How does a binder grip a surface where opposite charges sit side by side, next to strand backbone and a few nonpolar side chains? That is the problem posed by this site on a bacterial plasmid maintenance system killer protein, and the binder here is a nanobody. All structures are modeled, and every verdict on binding is a prediction drawn from them, not a measurement.

Target sequence: MIRSFLDKDTEAVWERKFVKKFGPDLSKTAYRKLVVLNAATTLNDLRVPPGNRLEKLVGDRAGQHSIRINDQWRICFTWDATNADDVEIADYH

Starting nanobody: QLQLVESGGGLVQAGGSMRLSCAASRNIIRYVMGWHRQAPGKQRELVAKIVYDRTYYADSVKGRFTISRDNTKNTVYLQMNSLKVEDTAVYYCAARELGYEELYWGQGTQVTVSS

Here is the predicted structure of the unmutated complex.
């Protein structure tokens, strides 16, 4: 379950509010991925569908994971037991 | 382009205290600000980070170091207490804009802790 967001723009997407930075198409796709993240009870749940490209992160994001939105954008989060924290939509190029 | 300038490093005795500063060239409110360190022959490691009122500390510094920020001065601080010889490193200020992956780095400041 999602417990927290790292930034207000990501929280606004979850609340179905307009976010100029993302626009309507990215916000709609990101919202669907956030619903998947919120429904997950284990990290392994996020390996399906395989297009999620579940990834453990390193460096300044050590302790985080990500799932893919598209070729440019990912959702980054910390996982604790059954919950996602510090959820952030990030531009990966 | 965000520019970061660290200051406050130097030589300190073990058990002592030191405060590092990082001045940013623009408003930092939408950035994750952090301190990393690199000891000779080791990989650069995250020490502490701050965004809004949330902080993170590496286990090795928890309870001894405090990160803080002053958004009106575009400055981030690292208060280092109870310093140990193993805290000797180059300390780098880092910034990442929320929603992006690119890191901006300062030039680093040397901290040397003598026994």
């Amino acid at each position: 379950m999602i417990r927290s967001f790292l930034d207000k723009d990501t929280e606004a997407v979850w609340e179905r509010k307009f976010v100029k930075k993302f626009g309507p198409d990215l916000s709609k796709t990101a919202y669907r991925k956030l619903v998947v993240l919120n429904a997950a009870t284990t990290l392994n749940d996020l390996r399906v569908p395989p297009g999620n490209r579940l990834e453990k992160l390193v460096g300044d994001r050590a302790g985080q994971h990500s799932i893919r939105i598209n070729d440019q954008w990912r959702i980054c989060f910390t996982w604790d037991a059954t919950n996602a924290d510090d959820v952030e939509i990030a531009d990966y190029h | 382009q965000l520019q970061l300038v660290e200051s406050g490093g130097g030589l300190v005795q073990a058990g002592g205290s030191m405060r590092l500063s990082c001045a940013a060239s623009r408003n930092i409110i939408r950035y994750v600000m952090g301190w990393h360190r690199q000891a000779p022959g080791k990989q650069r490691e995250l020490v502490a980070k701050i965004v809004y009122d949330r902080t993170y500390y590496a286990d090795s510094v928890k309870g001894r170091f405090t990160i803080s920020r002053d958004n009106t001065k575009n400055t981030v601080y690292l208060q280092m207490n109870s310093l140990k010889v193993e805290d000797t490193a180059v300390y780098y200020c880092a910034a990442r804009e929320l929603g992006y992956e690119e890191l901006y780095w300062g030039q680093g400041t040397q901290v040397t802790v003598s026994s």

Numbering runs sequentially along each chain and follows no antibody scheme. Residues belong to the nanobody unless marked as the target's. Each mutant is made from, and compared with, the template, meaning the best design so far.

## Mutant 1

V51 in CDR2 rests against target L6. What does the slightly larger side chain of V51I do?

Result: The calculation is essentially indifferent, and the template stays. I51 touches the same leucine and finds no new partner.

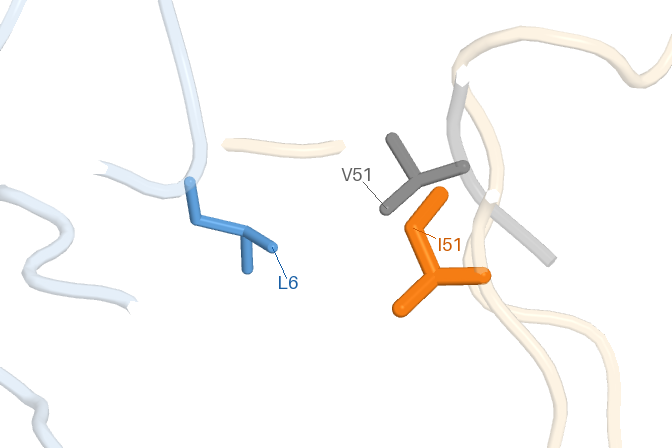
V51I beside target L6, with the old side chain gray, the new one orange and the target blue. These views use one predicted model apiece and draw its polar contacts as dashes; the discussion ignores those that don't recur across predictions.

## Mutant 2

In CDR3, R96 forms salt bridges with target D60 and E88 while lying against target R61. L98 touches target L6 and D7, and Y100 touches target K21. How do R96N, L98I and Y100F fare together?

Result: They are disfavored by the calculation, and the mutant cannot be placed reliably. Short, neutral asparagine cannot form salt bridges, a plausible cause, although the other replacements may contribute.

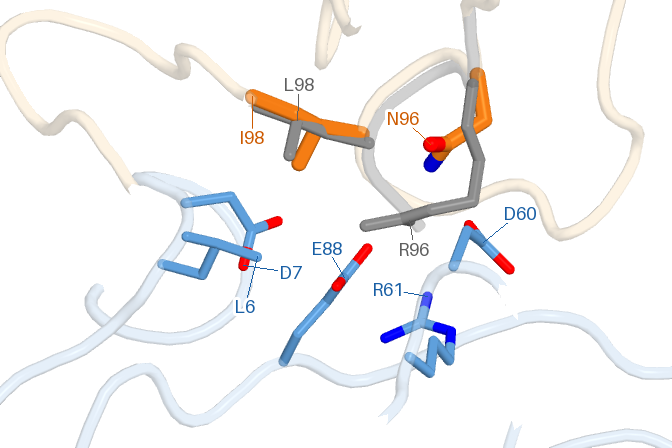
L98I and R96N, overlaid on the earlier pose, near target L6, D7, D60, R61 and E88.

## Mutant 3

The backbone of G99 hydrogen-bonds to target E88 and D91. Y100 meets target K21, while E101 pairs with target R61 and touches target Y92. What follows from G99F, Y100F and E101D?

Result: The calculation disfavors the combination and finds no dependable pose. A bulky ring at 99 may hinder the close approach of the backbones.

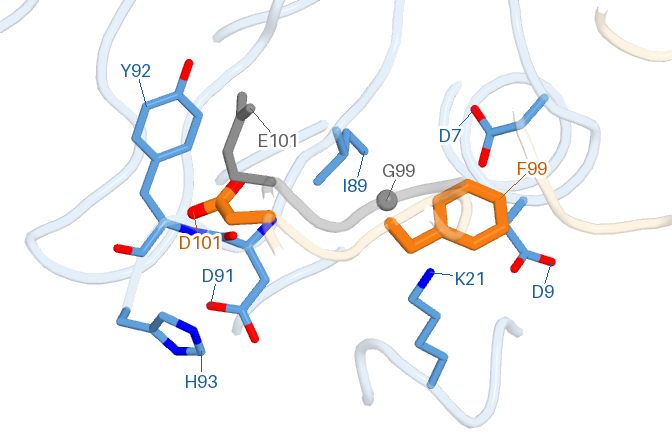
G99F and E101D, overlaid on the earlier pose, near target I89, D91 and Y92.

## Mutant 4

V51 touches target L6, whereas Y56 in CDR2 and E102 in CDR3 have no lasting partners. Do V51I, Y56F and E102D make a difference?

Result: This mutant is favored by the calculation and becomes the template. I51 stays on target L6, F56 settles against target A62 and G63, and D102 grazes target H93. Y100 also gains a backbone hydrogen bond to target R61. Losing its hydroxyl may help ring 56 fit against the target loop, but that replacement is not tested alone.

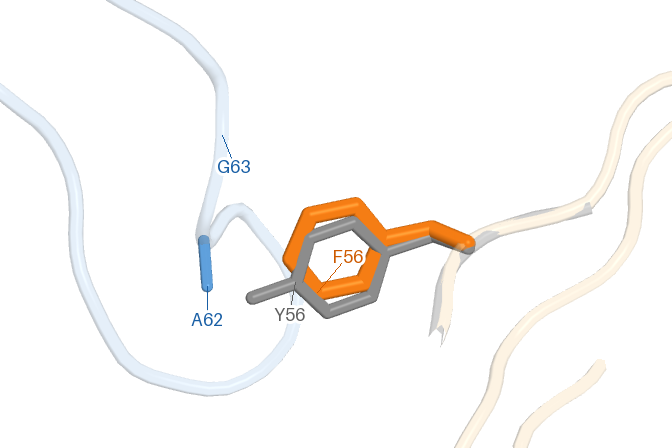
Y56F beside target A62 and G63, with the old binder overlaid on the new pose.

## Mutant 5

F56 lies on target A62 and G63, and D102 grazes target H93. E101 pairs with target R61, bonds backbone to backbone with target D91 and touches target Y92. What about F56Y, E101D and D102P?

Result: The set is disfavored, with no trustworthy placement. The restored hydroxyl could disturb packing, or proline could distort CDR3 beside a backbone bond.

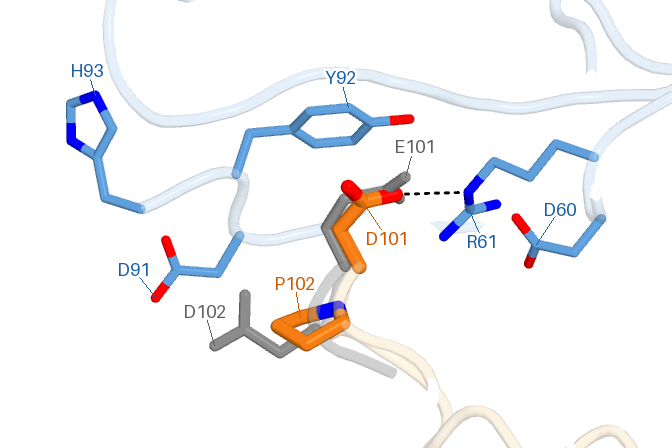
E101D and D102P near target D60, R61, D91, Y92 and H93.

## Mutant 6

In the template, Y52 of CDR2 leans on target L6 and hydrogen-bonds to its backbone. What happens when Y52F removes the hydroxyl?

Result: The calculation strongly disfavors it, and the pose becomes uncertain. This template probably depends on the hydrogen bond, which a phenylalanine side chain cannot make.

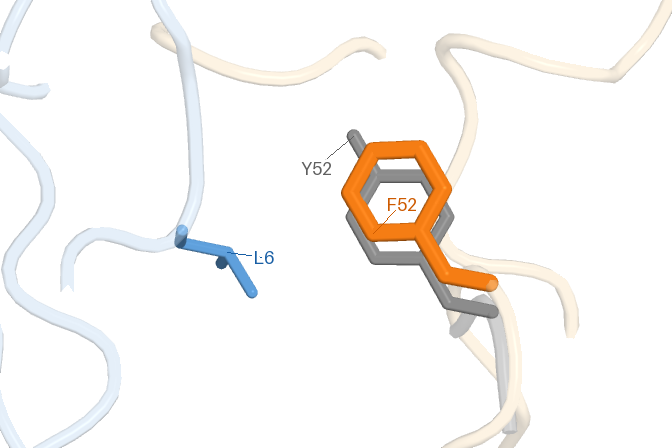
Y52F beside target L6.

## Mutant 7

E101 has a salt bridge to target R61, a backbone bond to target D91 and contact with target Y92. How does shortening it, through E101D alone, turn out?

Result: The replacement is favored by the calculation and enters the template. D101 keeps all these interactions and also sits near the like charge of target D60, so the contacts do not explain the gain. In hindsight, its companion replacements probably account for the losses in mutants 3 and 5.

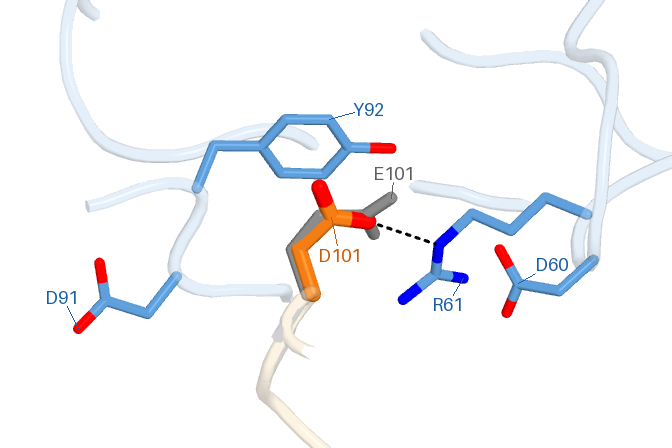
E101D among target D60, R61, D91 and Y92.

## Mutant 8

Y52 now only brushes target L6, and T55 in CDR2 has no stable contact. D101 lies near both target R61 and D60 while holding target D91 and Y92. What do Y52F, T55I and D101S bring?

Result: Strongly favored by the calculation, all three are carried forward. F52 still brushes target L6, and I55 has no steady partner. S101 gives up the salt bridge, retains the contacts with target D91 and Y92, and adds a hydrogen bond to the backbone of target D91. Elsewhere, R54 gains contact with target L6, and L98 leaves target D7.

Serine may help by adding that bond and removing repulsion from target D60, though its effect is not isolated. Y52F is perhaps tolerated now because the hydrogen bond at stake in mutant 6 is already absent.

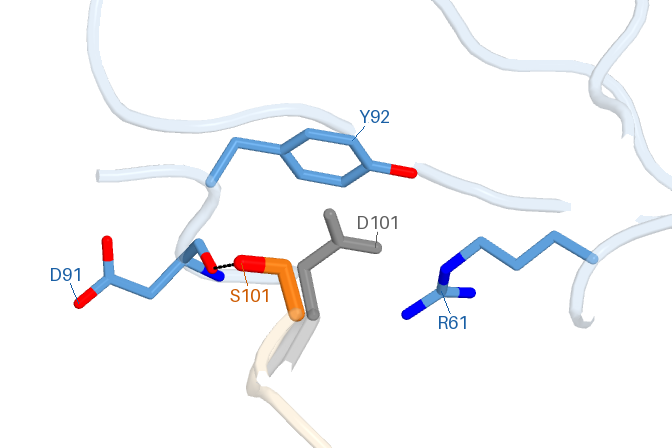
D101S beside target R61, D91 and Y92.

## Mutant 9

R96 bridges target D60 and E88 but also lies against the positive target R61. What does reversing its charge with R96E do?

Result: The reversal is heavily disfavored, and no convincing pose emerges. Glutamate would face two acids, whose repulsion likely outweighs any attraction to target R61.

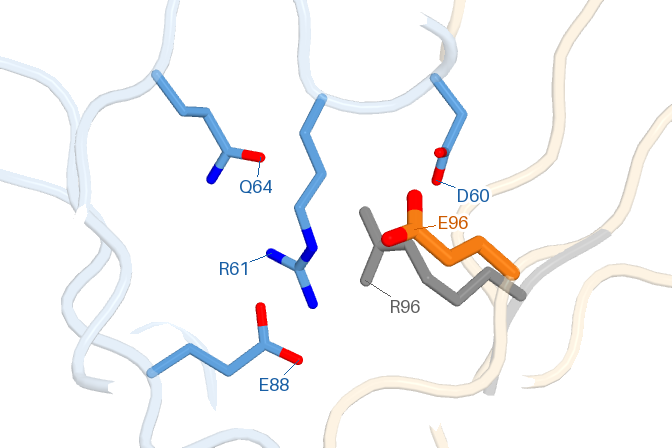
R96E, overlaid on the earlier pose, near target D60, R61, Q64 and E88.

## Mutant 10

F52 brushes target L6, Y100 engages target K21 and R61, and S101 holds target D91 and Y92. How do F52M, Y100Q and S101K compare?

Result: The calculation disfavors them by a wide margin and leaves the pose unresolved. Lost aromatic packing at 100 could matter, as could a long, positive lysine near target R61.

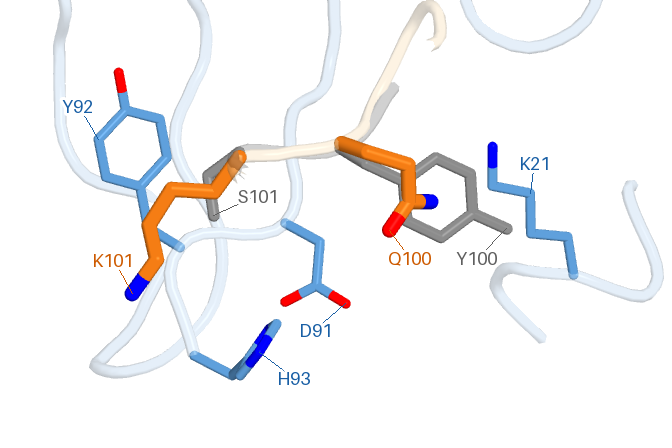
Y100Q and S101K near target K21, D91, Y92 and H93.

## Mutant 11

R30 in CDR1 has no regular partner, S101 bonds to target D91, and L103 in CDR3 rests on target D60. What comes of R30N, S101D and L103S?

Result: This mutant is strongly disfavored. It docks differently, with N30 skimming target V36, V48 and P49, and neither D101 nor S103 in steady contact. Giving up both the hydroxyl at 101 and the leucine packing may loosen CDR3.

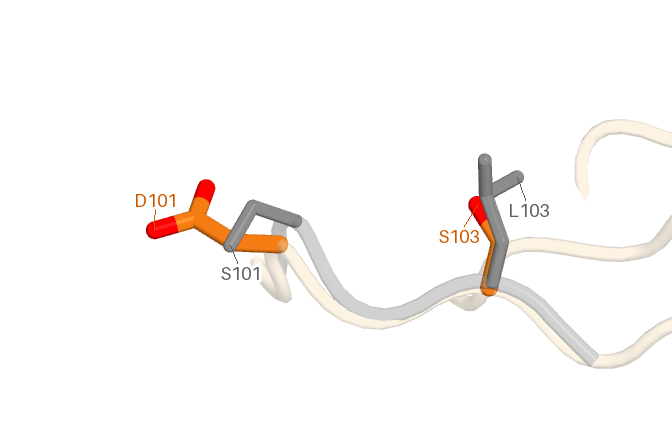
S101D and L103S, with the old binder overlaid on the new pose and no target residue close enough to draw.

## Mutant 12

F52 skims target L6, R54 in CDR2 touches that leucine and pairs with target D86, and S101 bonds to target D91. What is the effect of F52N, R54E and S101E?

Result: The calculation sharply disfavors the trio, yielding no reliable complex. The new glutamates may be repelled by target D86 and D60, although earlier templates accommodate E101.

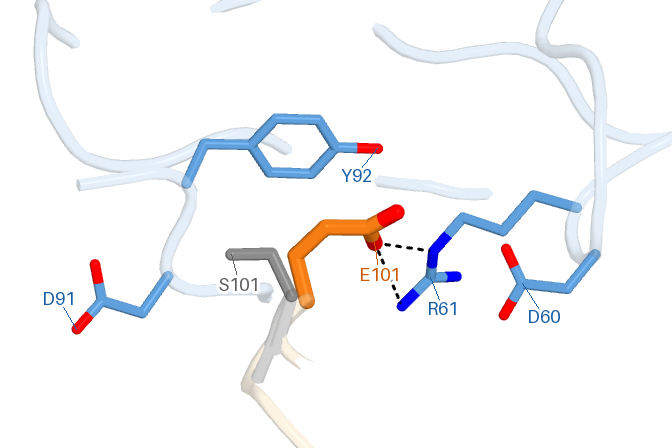
S101E near target D60, R61, D91 and Y92.

## Mutant 13

R30 lacks a steady contact, F56 touches target A62, and the G99 backbone bonds to target E88 and D91. Where do R30E, F56Y and G99P lead?

Result: They are strongly disfavored, and the placement is unclear. Proline is a reasonable suspect, since it lacks a backbone NH and restricts the loop's shape, but the other replacements cannot be cleared.

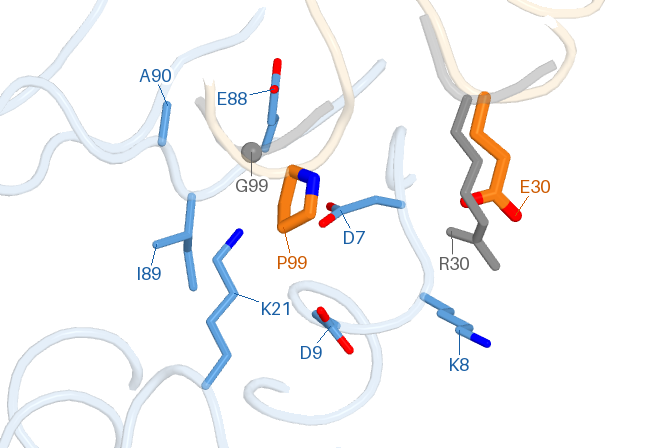
G99P and R30E, overlaid on the earlier pose, near target D7, K8, D9, K21 and E88.

## Mutant 14

R54 pairs with target D86, R96 pairs with target D60 and E88, and G99 bonds to target E88 and D91. How do the nonpolar replacements R54M, R96P and G99F perform?

Result: The calculation heavily disfavors them and settles on no clear pose. Neither new residue at 54 or 96 can form a salt bridge, and CDR3 is probably strained as well.

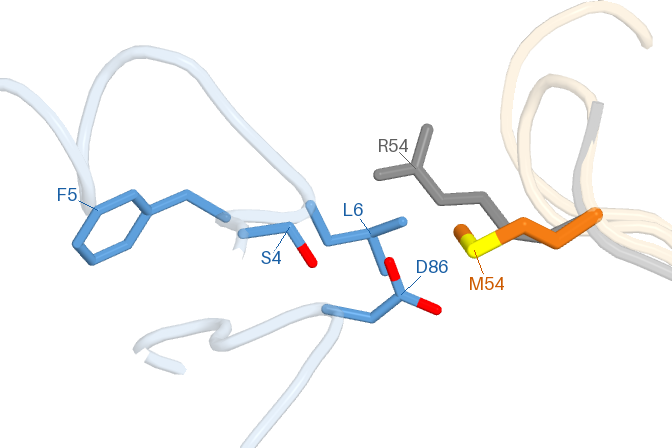
R54M, overlaid on the earlier pose, near target S4, F5, L6 and D86.

## Mutant 15

R30 has no lasting partner, R96 bridges target D60 and E88, and G99 lies along target E88 and D91. What happens with R30Y, R96E and G99K?

Result: The mutant is disfavored by a large margin and lacks a credible pose. R96E alone is very costly in mutant 9, so little can be inferred about the other two.

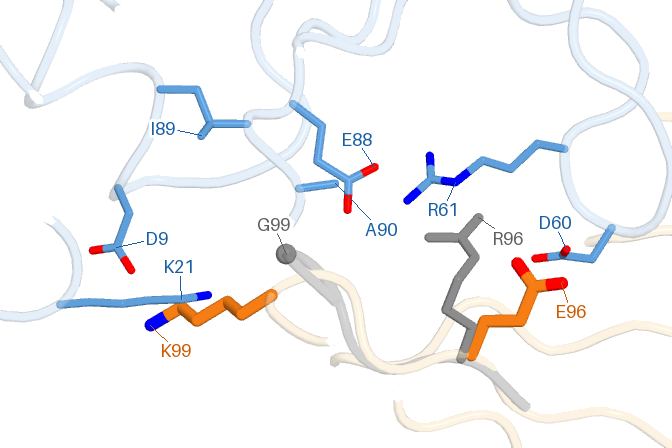
G99K and R96E, overlaid on the earlier pose, near target D60, R61, E88 and I89.

## Mutant 16

K49 in CDR2 hydrogen-bonds to the backbone of target D60 and A62. R54 contacts target L6 and D86, and G99 bonds to target E88 and D91. How do K49D, R54K and G99Y fare?

Result: The calculation disfavors them, and the nanobody takes another pose. D49 forms a salt bridge with target R16, K54 lies against target W14 and Y31, and Y99 meets target V36 and P49. Losing the hydrogen-bond donor at 49 and adding bulk at 99 may spoil the original fit.

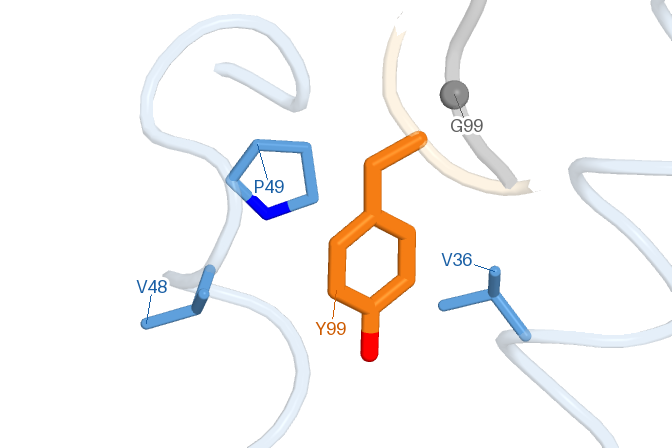
G99Y near target V36, V48 and P49, with the old binder overlaid on the new pose.

## What the predictions favor

The best design is mutant 8, which carries V51I, Y52F, T55I, Y56F, E101S and E102D relative to the start. The calculation strongly favors it over the starting nanobody, and its interface is predicted with moderate confidence.

Final sequence: QLQLVESGGGLVQAGGSMRLSCAASRNIIRYVMGWHRQAPGKQRELVAKIIFDRIFYADSVKGRFTISRDNTKNTVYLQMNSLKVEDTAVYYCAARELGYSDLYWGQGTQVTVSS

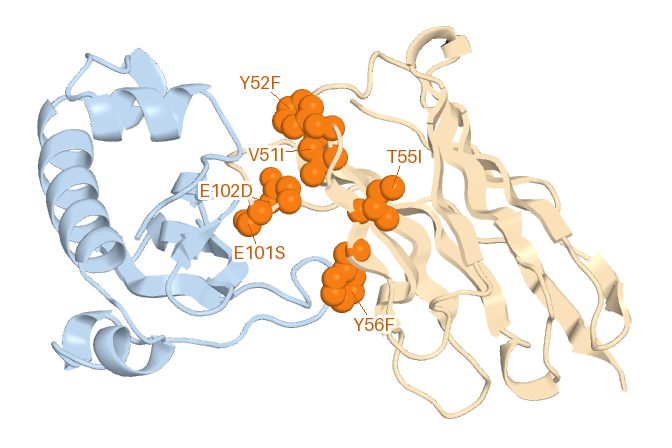
The final complex, with the target pale blue, the binder pale orange and side chains that differ from the start as orange spheres.

CDR3 carries much of the modeled interface. The predictions favor arginine at 96, bridging target D60 and E88, and a short side chain at 101, where the best design uses serine to bond to the backbone of target D91. Glycine appears to suit the backbone contacts at 99, though it is only ever replaced alongside other residues. L98, Y100 and L103 supply packing against target L6, K21 and D60, respectively.

In CDR2, the favored design has lysine at 49 bonding to the target's loop backbone, arginine at 54 facing target D86, and phenylalanine at 56 on target A62. Framework H36 and L46 add contact with target D60.

The predictions argue against an acid at 96 and, less directly, against acids at 49 or 54, bulk or proline at 99, and long charged side chains at 101. They also favor keeping the hydroxyl at 52 for as long as it bonds to the backbone of target L6.